The target is a FeoB-type G domain-containing protein.

Target sequence: MKILLMGHPNVGKSVFFNRLTGANVIESNYSGTTVDYTRGYMSLEGKEVEVVDVPGTFSLDPKDKAEEVAVAMLKEAKDAYVICVIDSSKLERGLYLALQIIEEGYSVIIALNMDDVAEDKNIEIDNQKLEQILGVPVVSTIAVENIGISNVISRLKDAKPVDVEDITARGVGAA

Starting antibody Fv, numbered sequentially along each chain: VH: QVQLVQSGAEVKKPGASVKVSCKASGYTFVLYFMHWVRQAPGQGLEWMGYIYALIDATKYNEKFRGKATMTSDTSASTAYMELSSLRSDDTAVYYCARLAEIPGENEYWGQGTTVTVSS VL: DIVMTQSPSTLSASVGDRVTITCKASQDVDTDLAWYQQKPGKAPKLLISDADRLQSGVPSRFSGSGSGTEFTLTISSLQPDDFATYFCQQYDSYPLTFGQGTKLEIK

Co-folded model of the target and the binder:
Amino acid sequence: MKILLMGHPNVGKSVFFNRLTGANVIESNYSGTTVDYTRGYMSLEGKEVEVVDVPGTFSLDPKDKAEEVAVAMLKEAKDAYVICVIDSSKLERGLYLALQIIEEGYSVIIALNMDDVAEDKNIEIDNQKLEQILGVPVVSTIAVENIGISNVISRLKDAKPVDVEDITARGVGAA
Amino acid sequence: QVQLVQSGAEVKKPGASVKVSCKASGYTFVLYFMHWVRQAPGQGLEWMGYIYALIDATKYNEKFRGKATMTSDTSASTAYMELSSLRSDDTAVYYCARLAEIPGENEYWGQGTTVTVSS
Amino acid sequence: DIVMTQSPSTLSASVGDRVTITCKASQDVDTDLAWYQQKPGKAPKLLISDADRLQSGVPSRFSGSGSGTEFTLTISSLQPDDFATYFCQQYDSYPLTFGQGTKLEIK
Repeated sequence: MKILLMGHPNVGKSVFFNRLTGANVIESNYSGTTVDYTRGYMSLEGKEVEVVDVPGTFSLDPKDKAEEVAVAMLKEAKDAYVICVIDSSKLERGLYLALQIIEEGYSVIIALNMDDVAEDKNIEIDNQKLEQILGVPVVSTIAVENIGISNVISRLKDAKPVDVEDITARGVGAA
Repeated sequence: QVQLVQSGAEVKKPGASVKVSCKASGYTFVLYFMHWVRQAPGQGLEWMGYIYALIDATKYNEKFRGKATMTSDTSASTAYMELSSLRSDDTAVYYCARLAEIPGENEYWGQGTTVTVSS
Repeated sequence: DIVMTQSPSTLSASVGDRVTITCKASQDVDTDLAWYQQKPGKAPKLLISDADRLQSGVPSRFSGSGSGTEFTLTISSLQPDDFATYFCQQYDSYPLTFGQGTKLEIK
């Protein structure tokens, strides 16, 4: 089992990664590039699980070398679970990437990070409705305060591939 | 190819209502935010709000709360914006837009709907 | 609300000139800043996103710079097709807000 942390630059993904892995981390370069990434290990149900802090990307249509590496790392890990870390105050941007990853058939869990910043900006997100429509776990987090991290871990087992056609059908029906 | 086609120009008297439509094609309507932006004659652009049909979420610029009502018909891939209790200063061009959500993404605008409010 | 202030309000220039338009935000908007071009009777056209990222199909004579509260749009060698009104727009926080516009007039 392999876990990929994916998300935009500056969404708190590296702090989130450190909360999952602690001191058990290895810094690496992606082969044939100067792009750095971090990997580490966490315990999940008594087993050691590799966690990879994928370079930040805005979409699966990369515009620079770091984004190219992120897409390549995702494609190399076809059976991985993906924790998609989203800045809650910029939900549209995060959902763009998350939906692309879901469309590629990965088991996705969404961490709505920076929940305190979103609240300060009067941004209201109905997590339960979002989860019902998407069919993937949606968990609010504040990674720098270690809030919600254990809930993301406990919900990994609920992450399953979802057909995007089913998502749109649920959205149409809900309206 | 993505297209946003808006309803035609409207002339209204003060106190009336108008409902502008924006029909989307070339993409999956519920998966993207739809924004509304207005432009009064000779003036700049004002963001009015968005609707996100996937979860039936709306957000309004507080300036237009109570004036504008944004809805959608997901089966018709159409967004609507209704303006109530029209005044002469509601005279403007009203645009729907699928704004770029990430850097470098294309964005798409409707052709605009001119609403003229005159006595 | 974040106020976006553009300068100048009107700019007259000749073909071939280098033109600079500035935009100031009342709060730090990081790099969440876009530039738009609008011609009479048409919808706005996105030129630059993320302060400095040129949109596909936009001529390379357009460039953007800045972060935080001060931003600049530059046209390196003005062409007749560049006659238009230009707007900056922040998308860091709601409500989304636009600058008042800069009308570029070609002599």

All structures and outcomes described here are computed predictions, and none has been checked by experiment.

## Design 1: VH Y32R and VL R53Y

The first design paired VH Y32R with VL R53Y. The original VH tyrosine lay against target Y96, while the VL arginine only grazed target K63. What happened to predicted binding was that it went up, and this design became the parent sequence.

Each new residue kept its predecessor's contact, so the contacts did not explain the gain, and neither mutation could be credited alone.

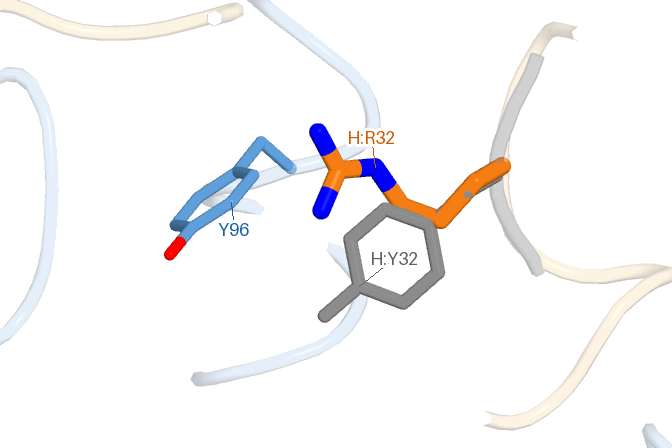
VH Y32R beside target Y96, with the old side chain in gray, the new one in orange and the target in blue. Here and below, any dashes link polar atoms that lie close in one sampled model; the text follows the consensus of the predictions, so the two can differ.

## Design 2: VH I55E

VH I55E replaced a CDR-H2 isoleucine that rested on target K129 and L130. If the binder took on this mutation, its engagement was expected to be severely impaired, so the parent sequence stood.

The glutamate kept both contacts and made a backbone hydrogen bond to target K129. Placing a charge against the nonpolar L130 probably cost more than that bond returned.

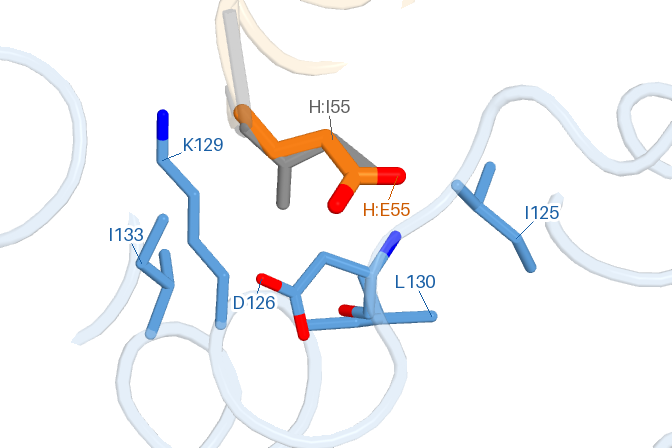
VH I55E among target I125, D126, K129, L130 and I133.

## Design 3: VH F33Y

VH F33Y added a hydroxyl to a CDR-H1 ring that touched target E92. Afterward, the modelled binder held on about as tightly as the parent sequence, and the mutation was not kept.

Tyrosine still lay against E92 and added a backbone hydrogen bond to it. The ring common to both residues was probably what mattered.

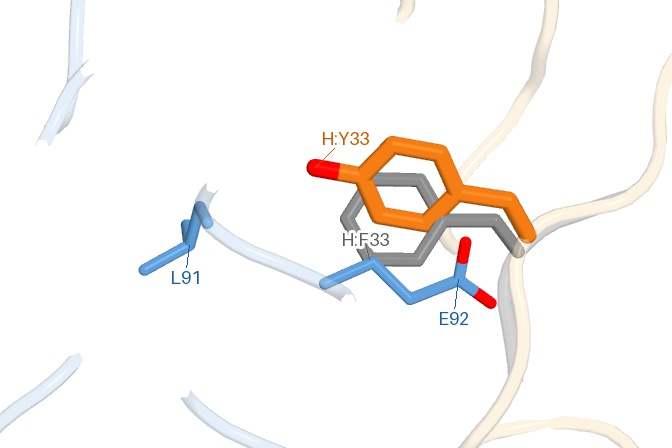
VH F33Y with target L91 and E92.

## Design 4: VH E101L

VH E101L replaced a CDR-H3 glutamate that contacted target E92 and Y96 and made a backbone hydrogen bond to target R93. With this mutation, the binder was predicted to grip better, and it became the parent sequence.

Leucine packed against target E92 and R93, and VH L54 gained contact with target I167. The old glutamate had held its negative charge close to that of E92, so a neutral side chain likely relieved repulsion while still filling the space.

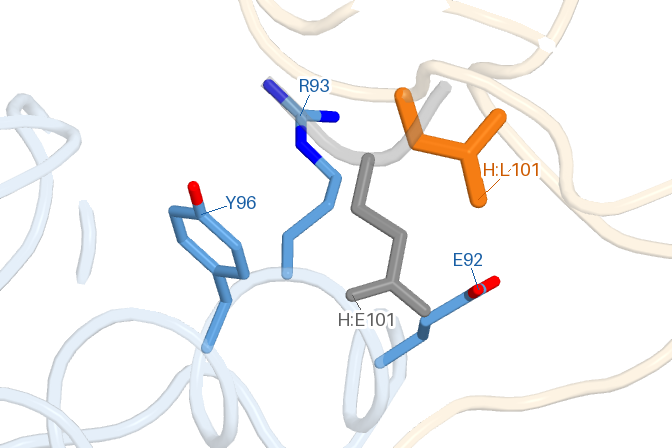
VH E101L with target E92, R93 and Y96.

## Design 5: VH N106D

VH N106D altered a CDR-H3 asparagine that had no lasting contact with the target. Predicted binding stayed roughly put, and the parent sequence was retained.

Aspartate did not engage the target either, which probably left its charge with little to act on.

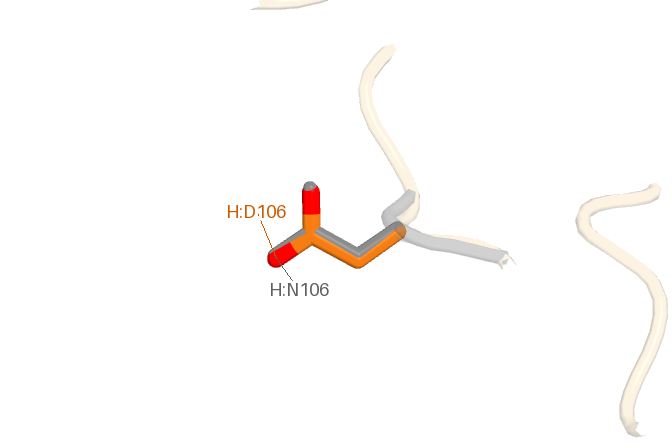
VH N106D, with no target residue near enough to draw.

## Design 6: VH V30N

VH V30N put a polar residue where a CDR-H1 valine had leaned on target T168. Engagement was expected to be preserved if the binder took on this mutation, and it was not carried forward.

Asparagine hydrogen-bonded to the T168 backbone, but VH T74 lost its hydrogen bond to target V172 and its contact with target A175. The gains and losses may have cancelled.

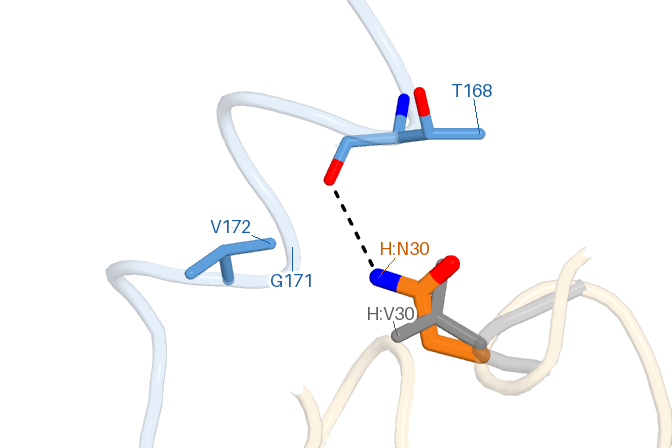
VH V30N near target T168, G171 and V172.

## Design 7: VH A53L

VH A53L enlarged a CDR-H2 alanine that just brushed target G171 and A175. After this mutation, the binder was predicted to hold on more loosely than the parent sequence, so alanine stayed.

Leucine found no stable partner. VH R32 gained a salt bridge to target E92 but left target Y96, while VH H35 lost its hydrogen bond to E92. The extra bulk seemed to disturb neighboring residues.

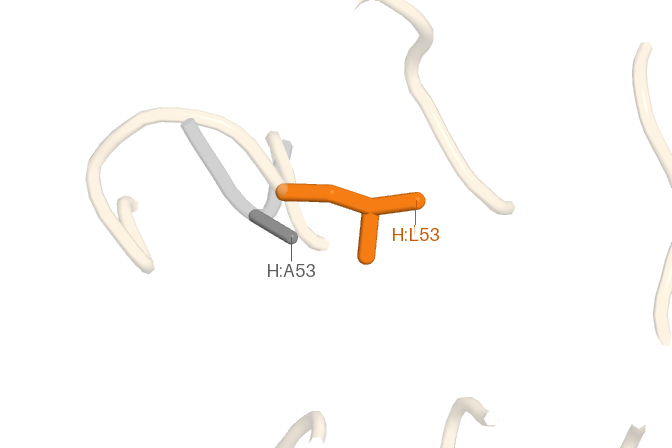
VH A53L, with no target residue close enough to show.

## Design 8: VH R32T and F33L

VH R32T and F33L shrank adjacent residues, of which the arginine had contacted target Y96 and the phenylalanine target L91 and E92. With both mutations, the modelled binder gripped worse, and the pair was dropped.

Threonine no longer engaged the target, and leucine kept E92 but lost L91. Reduced packing was a plausible cause, though the share of each mutation was unknown.

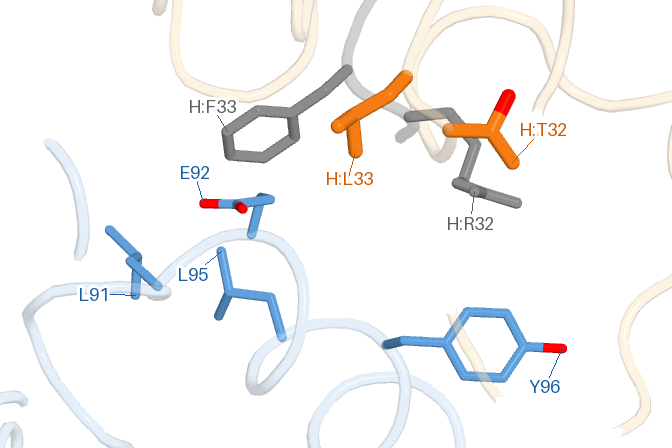
VH R32T and F33L with target L91, E92, L95 and Y96.

## Design 9: VH Y52T and K59D

VH Y52T removed a ring that lay on target L95, and VH K59D reversed the charge of a lysine that skimmed target N122. Computed binding went down, leaving the parent sequence in place.

Neither new residue held a contact with the target. Losing the ring's nonpolar packing may have hurt, but the charge reversal could also have contributed.

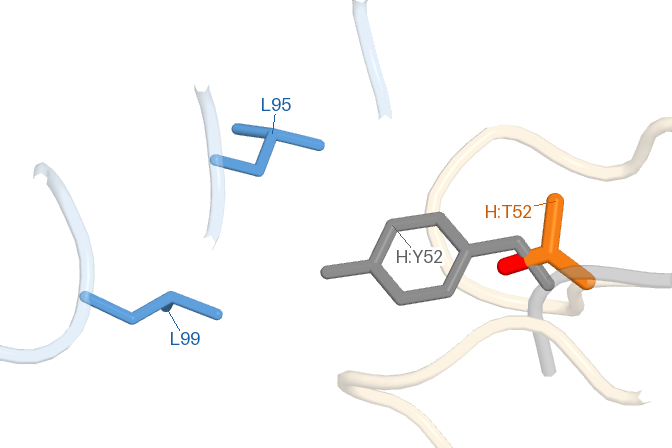
VH Y52T near target L95 and L99.

## Design 10: VH Y52H and L54Y

VH Y52H and L54Y changed the tyrosine on target L95 and a leucine that sat against target I133 and I167. If the binder took on both, its engagement was predicted to be greatly impaired, and neither was kept.

Histidine made no persistent contact, the new tyrosine hardly reached I133, and the binder shifted on the target. The pair probably spoiled the fit of CDR-H2 against this hydrophobic, helical surface.

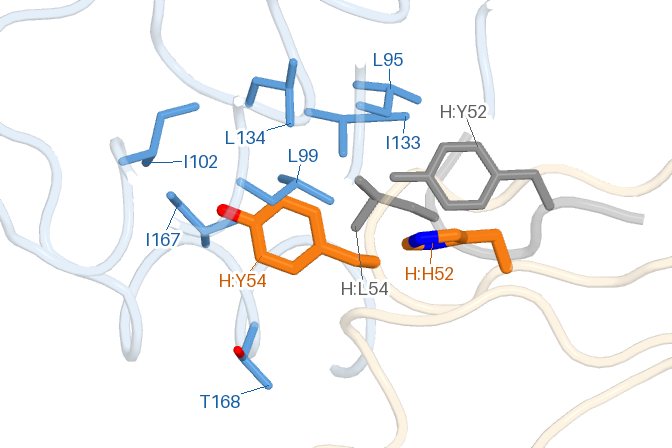
VH Y52H and L54Y with target residues including L95, L99, I133 and I167.

## Design 11: VL Q55E

VL Q55E placed a charge at a CDR-L2 position whose glutamine had no regular target partner. Afterward, the binder was expected to hold on about as tightly as the parent sequence, which was retained.

Glutamate also stayed out of contact, the likely reason it made little difference.

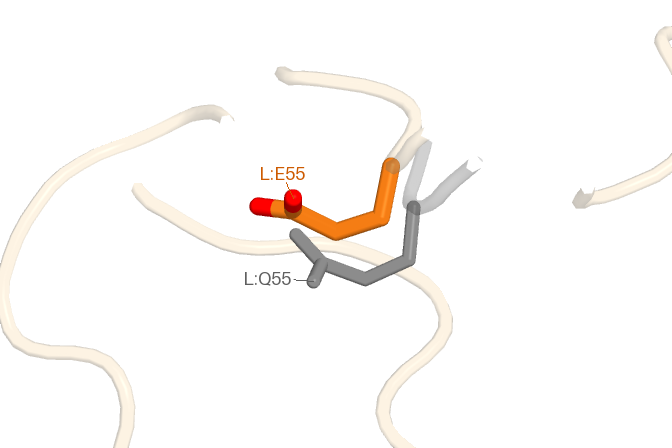
VL Q55E, with no target residue within drawing range.

## Design 12: VH L54Y and P103V

Here VH L54Y came with VH P103V. The leucine had touched target I133 and I167, and the CDR-H3 proline target F58. With this pair, the binder's predicted grip was far worse, and both were discarded.

Tyrosine contacted target I133 and G171 but missed I167, while valine left F58 and only grazed target K63. Both designs containing VH L54Y fared very poorly, suggesting that the ring fitted badly, but it was never tried alone. Losing proline's rigidity may also have loosened CDR-H3.

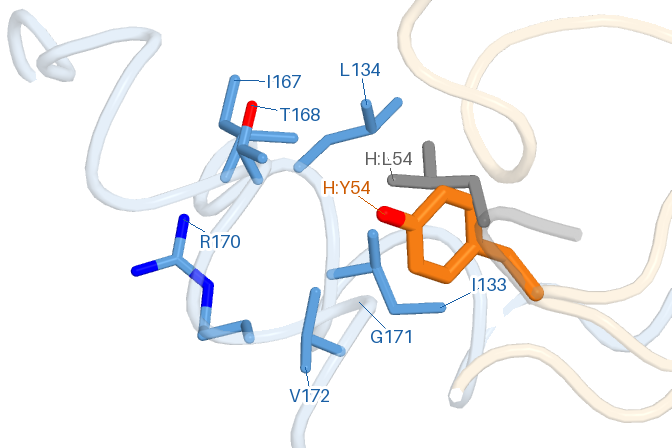
VH L54Y among target residues including I133, I167 and G171.

## Design 13: VH L101E and VL Y94R

VH L101E restored glutamate where leucine had packed against target E92 and R93, and VL Y94R replaced a tyrosine lightly touching target S89 and E92. What happened to modelled binding was that it fell, so the parent sequence stood.

Arginine formed a salt bridge with E92, but glutamate made only glancing contacts, and VH H35 lost its hydrogen bond to E92. Design 4 pointed to the glutamate as a likely cause, while the arginine's own effect remained unknown.

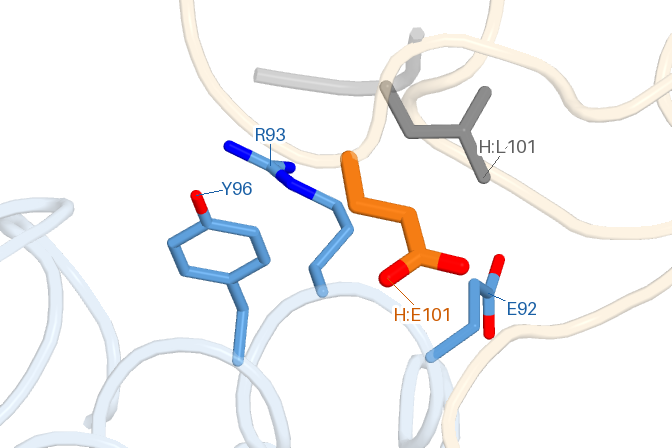
VH L101E with target E92, R93 and Y96.

## Design 14: VL L96F

VL L96F enlarged a CDR-L3 leucine that had no sustained target contact. If the binder took on this mutation, its engagement was expected to be enhanced, and the design became the parent sequence.

Phenylalanine did not engage the target itself. However, VL Y91 gained packing and a backbone hydrogen bond with target R93, and VL Y94 settled against target I123. The ring may have helped indirectly by bracing the loop.

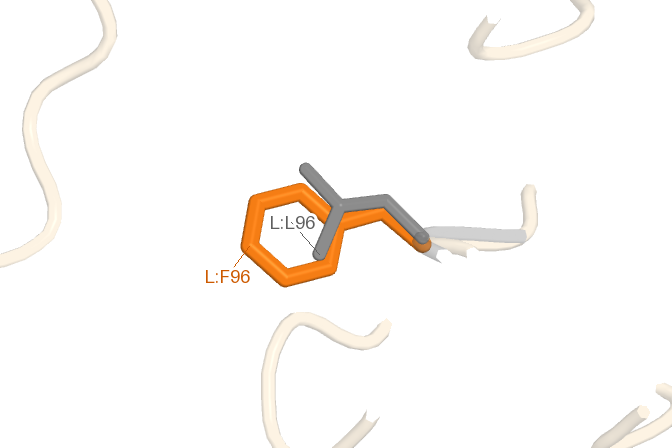
VL L96F, with no target residue near enough to appear.

## Design 15: VH F33Y

VH F33Y was tried on the new parent sequence, where phenylalanine contacted target L91 and E92. After this mutation, the binder was predicted to hold on about as tightly as before, and phenylalanine stayed.

Tyrosine kept E92 but lost L91, while VH I55 regained target I133. As in design 3, the hydroxyl appeared to offer no net benefit.

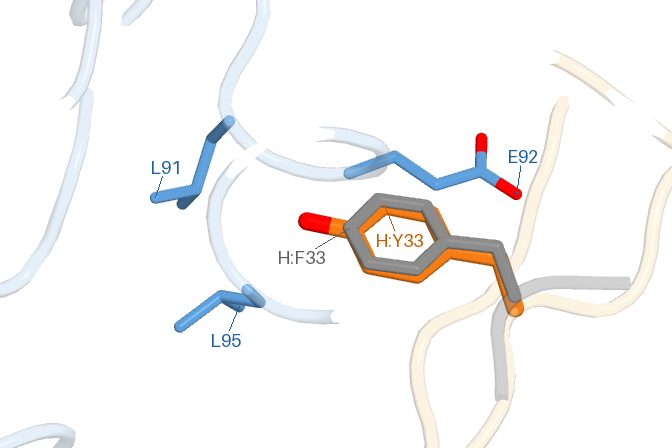
VH F33Y with target L91, E92 and L95.

## What the predictions favor

The best overall was design 14, predicted to bind far better than the start, with a confidently modelled interface. It carried VH Y32R, VH E101L, VL R53Y and VL L96F.

Final sequence: VH: QVQLVQSGAEVKKPGASVKVSCKASGYTFVLRFMHWVRQAPGQGLEWMGYIYALIDATKYNEKFRGKATMTSDTSASTAYMELSSLRSDDTAVYYCARLALIPGENEYWGQGTTVTVSS VL: DIVMTQSPSTLSASVGDRVTITCKASQDVDTDLAWYQQKPGKAPKLLISDADYLQSGVPSRFSGSGSGTEFTLTISSLQPDDFATYFCQQYDSYPFTFGQGTKLEIK

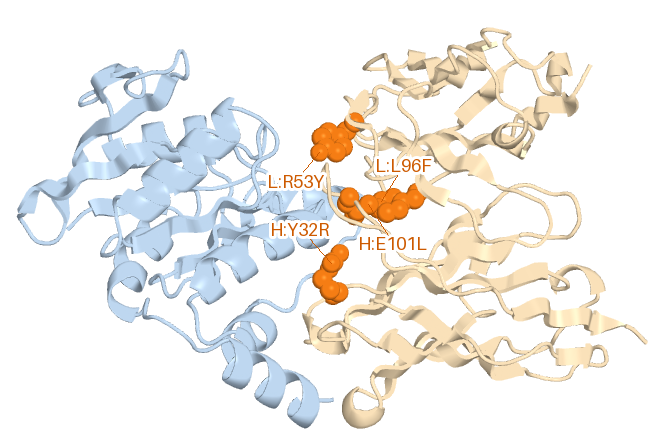
The final complex, with the target in pale blue, the binder in pale orange and side chains that differ from the start as orange spheres.

The clearest preferences, each isolated by a single mutation, were for leucine over glutamate at VH 101, beside target E92, isoleucine over glutamate at VH 55, against target L130, and phenylalanine over leucine at VL 96. VH 53 did better small, and VH 33 accepted either phenylalanine or tyrosine.

Paired mutations gave less certain support for VH R32 on target Y96, VL Y53 on target K63, VH Y52 on target L95, VH L54 on target I133 and I167, and VH P103 on target F58. The modelled interface also included salt bridges from VL D32 to target K90 and R93 and from VL D92 to K90, though neither aspartate was varied.

Overall, the predictions favored close-fitting nonpolar side chains against the target's helices. They argued against acids at VH 55 and 101, extra bulk at VH 53 and probably 54, and shrinking the residues that supplied the packing. Added charges outside the contact surface, and added hydrogen bonds in themselves, brought no clear predicted gain.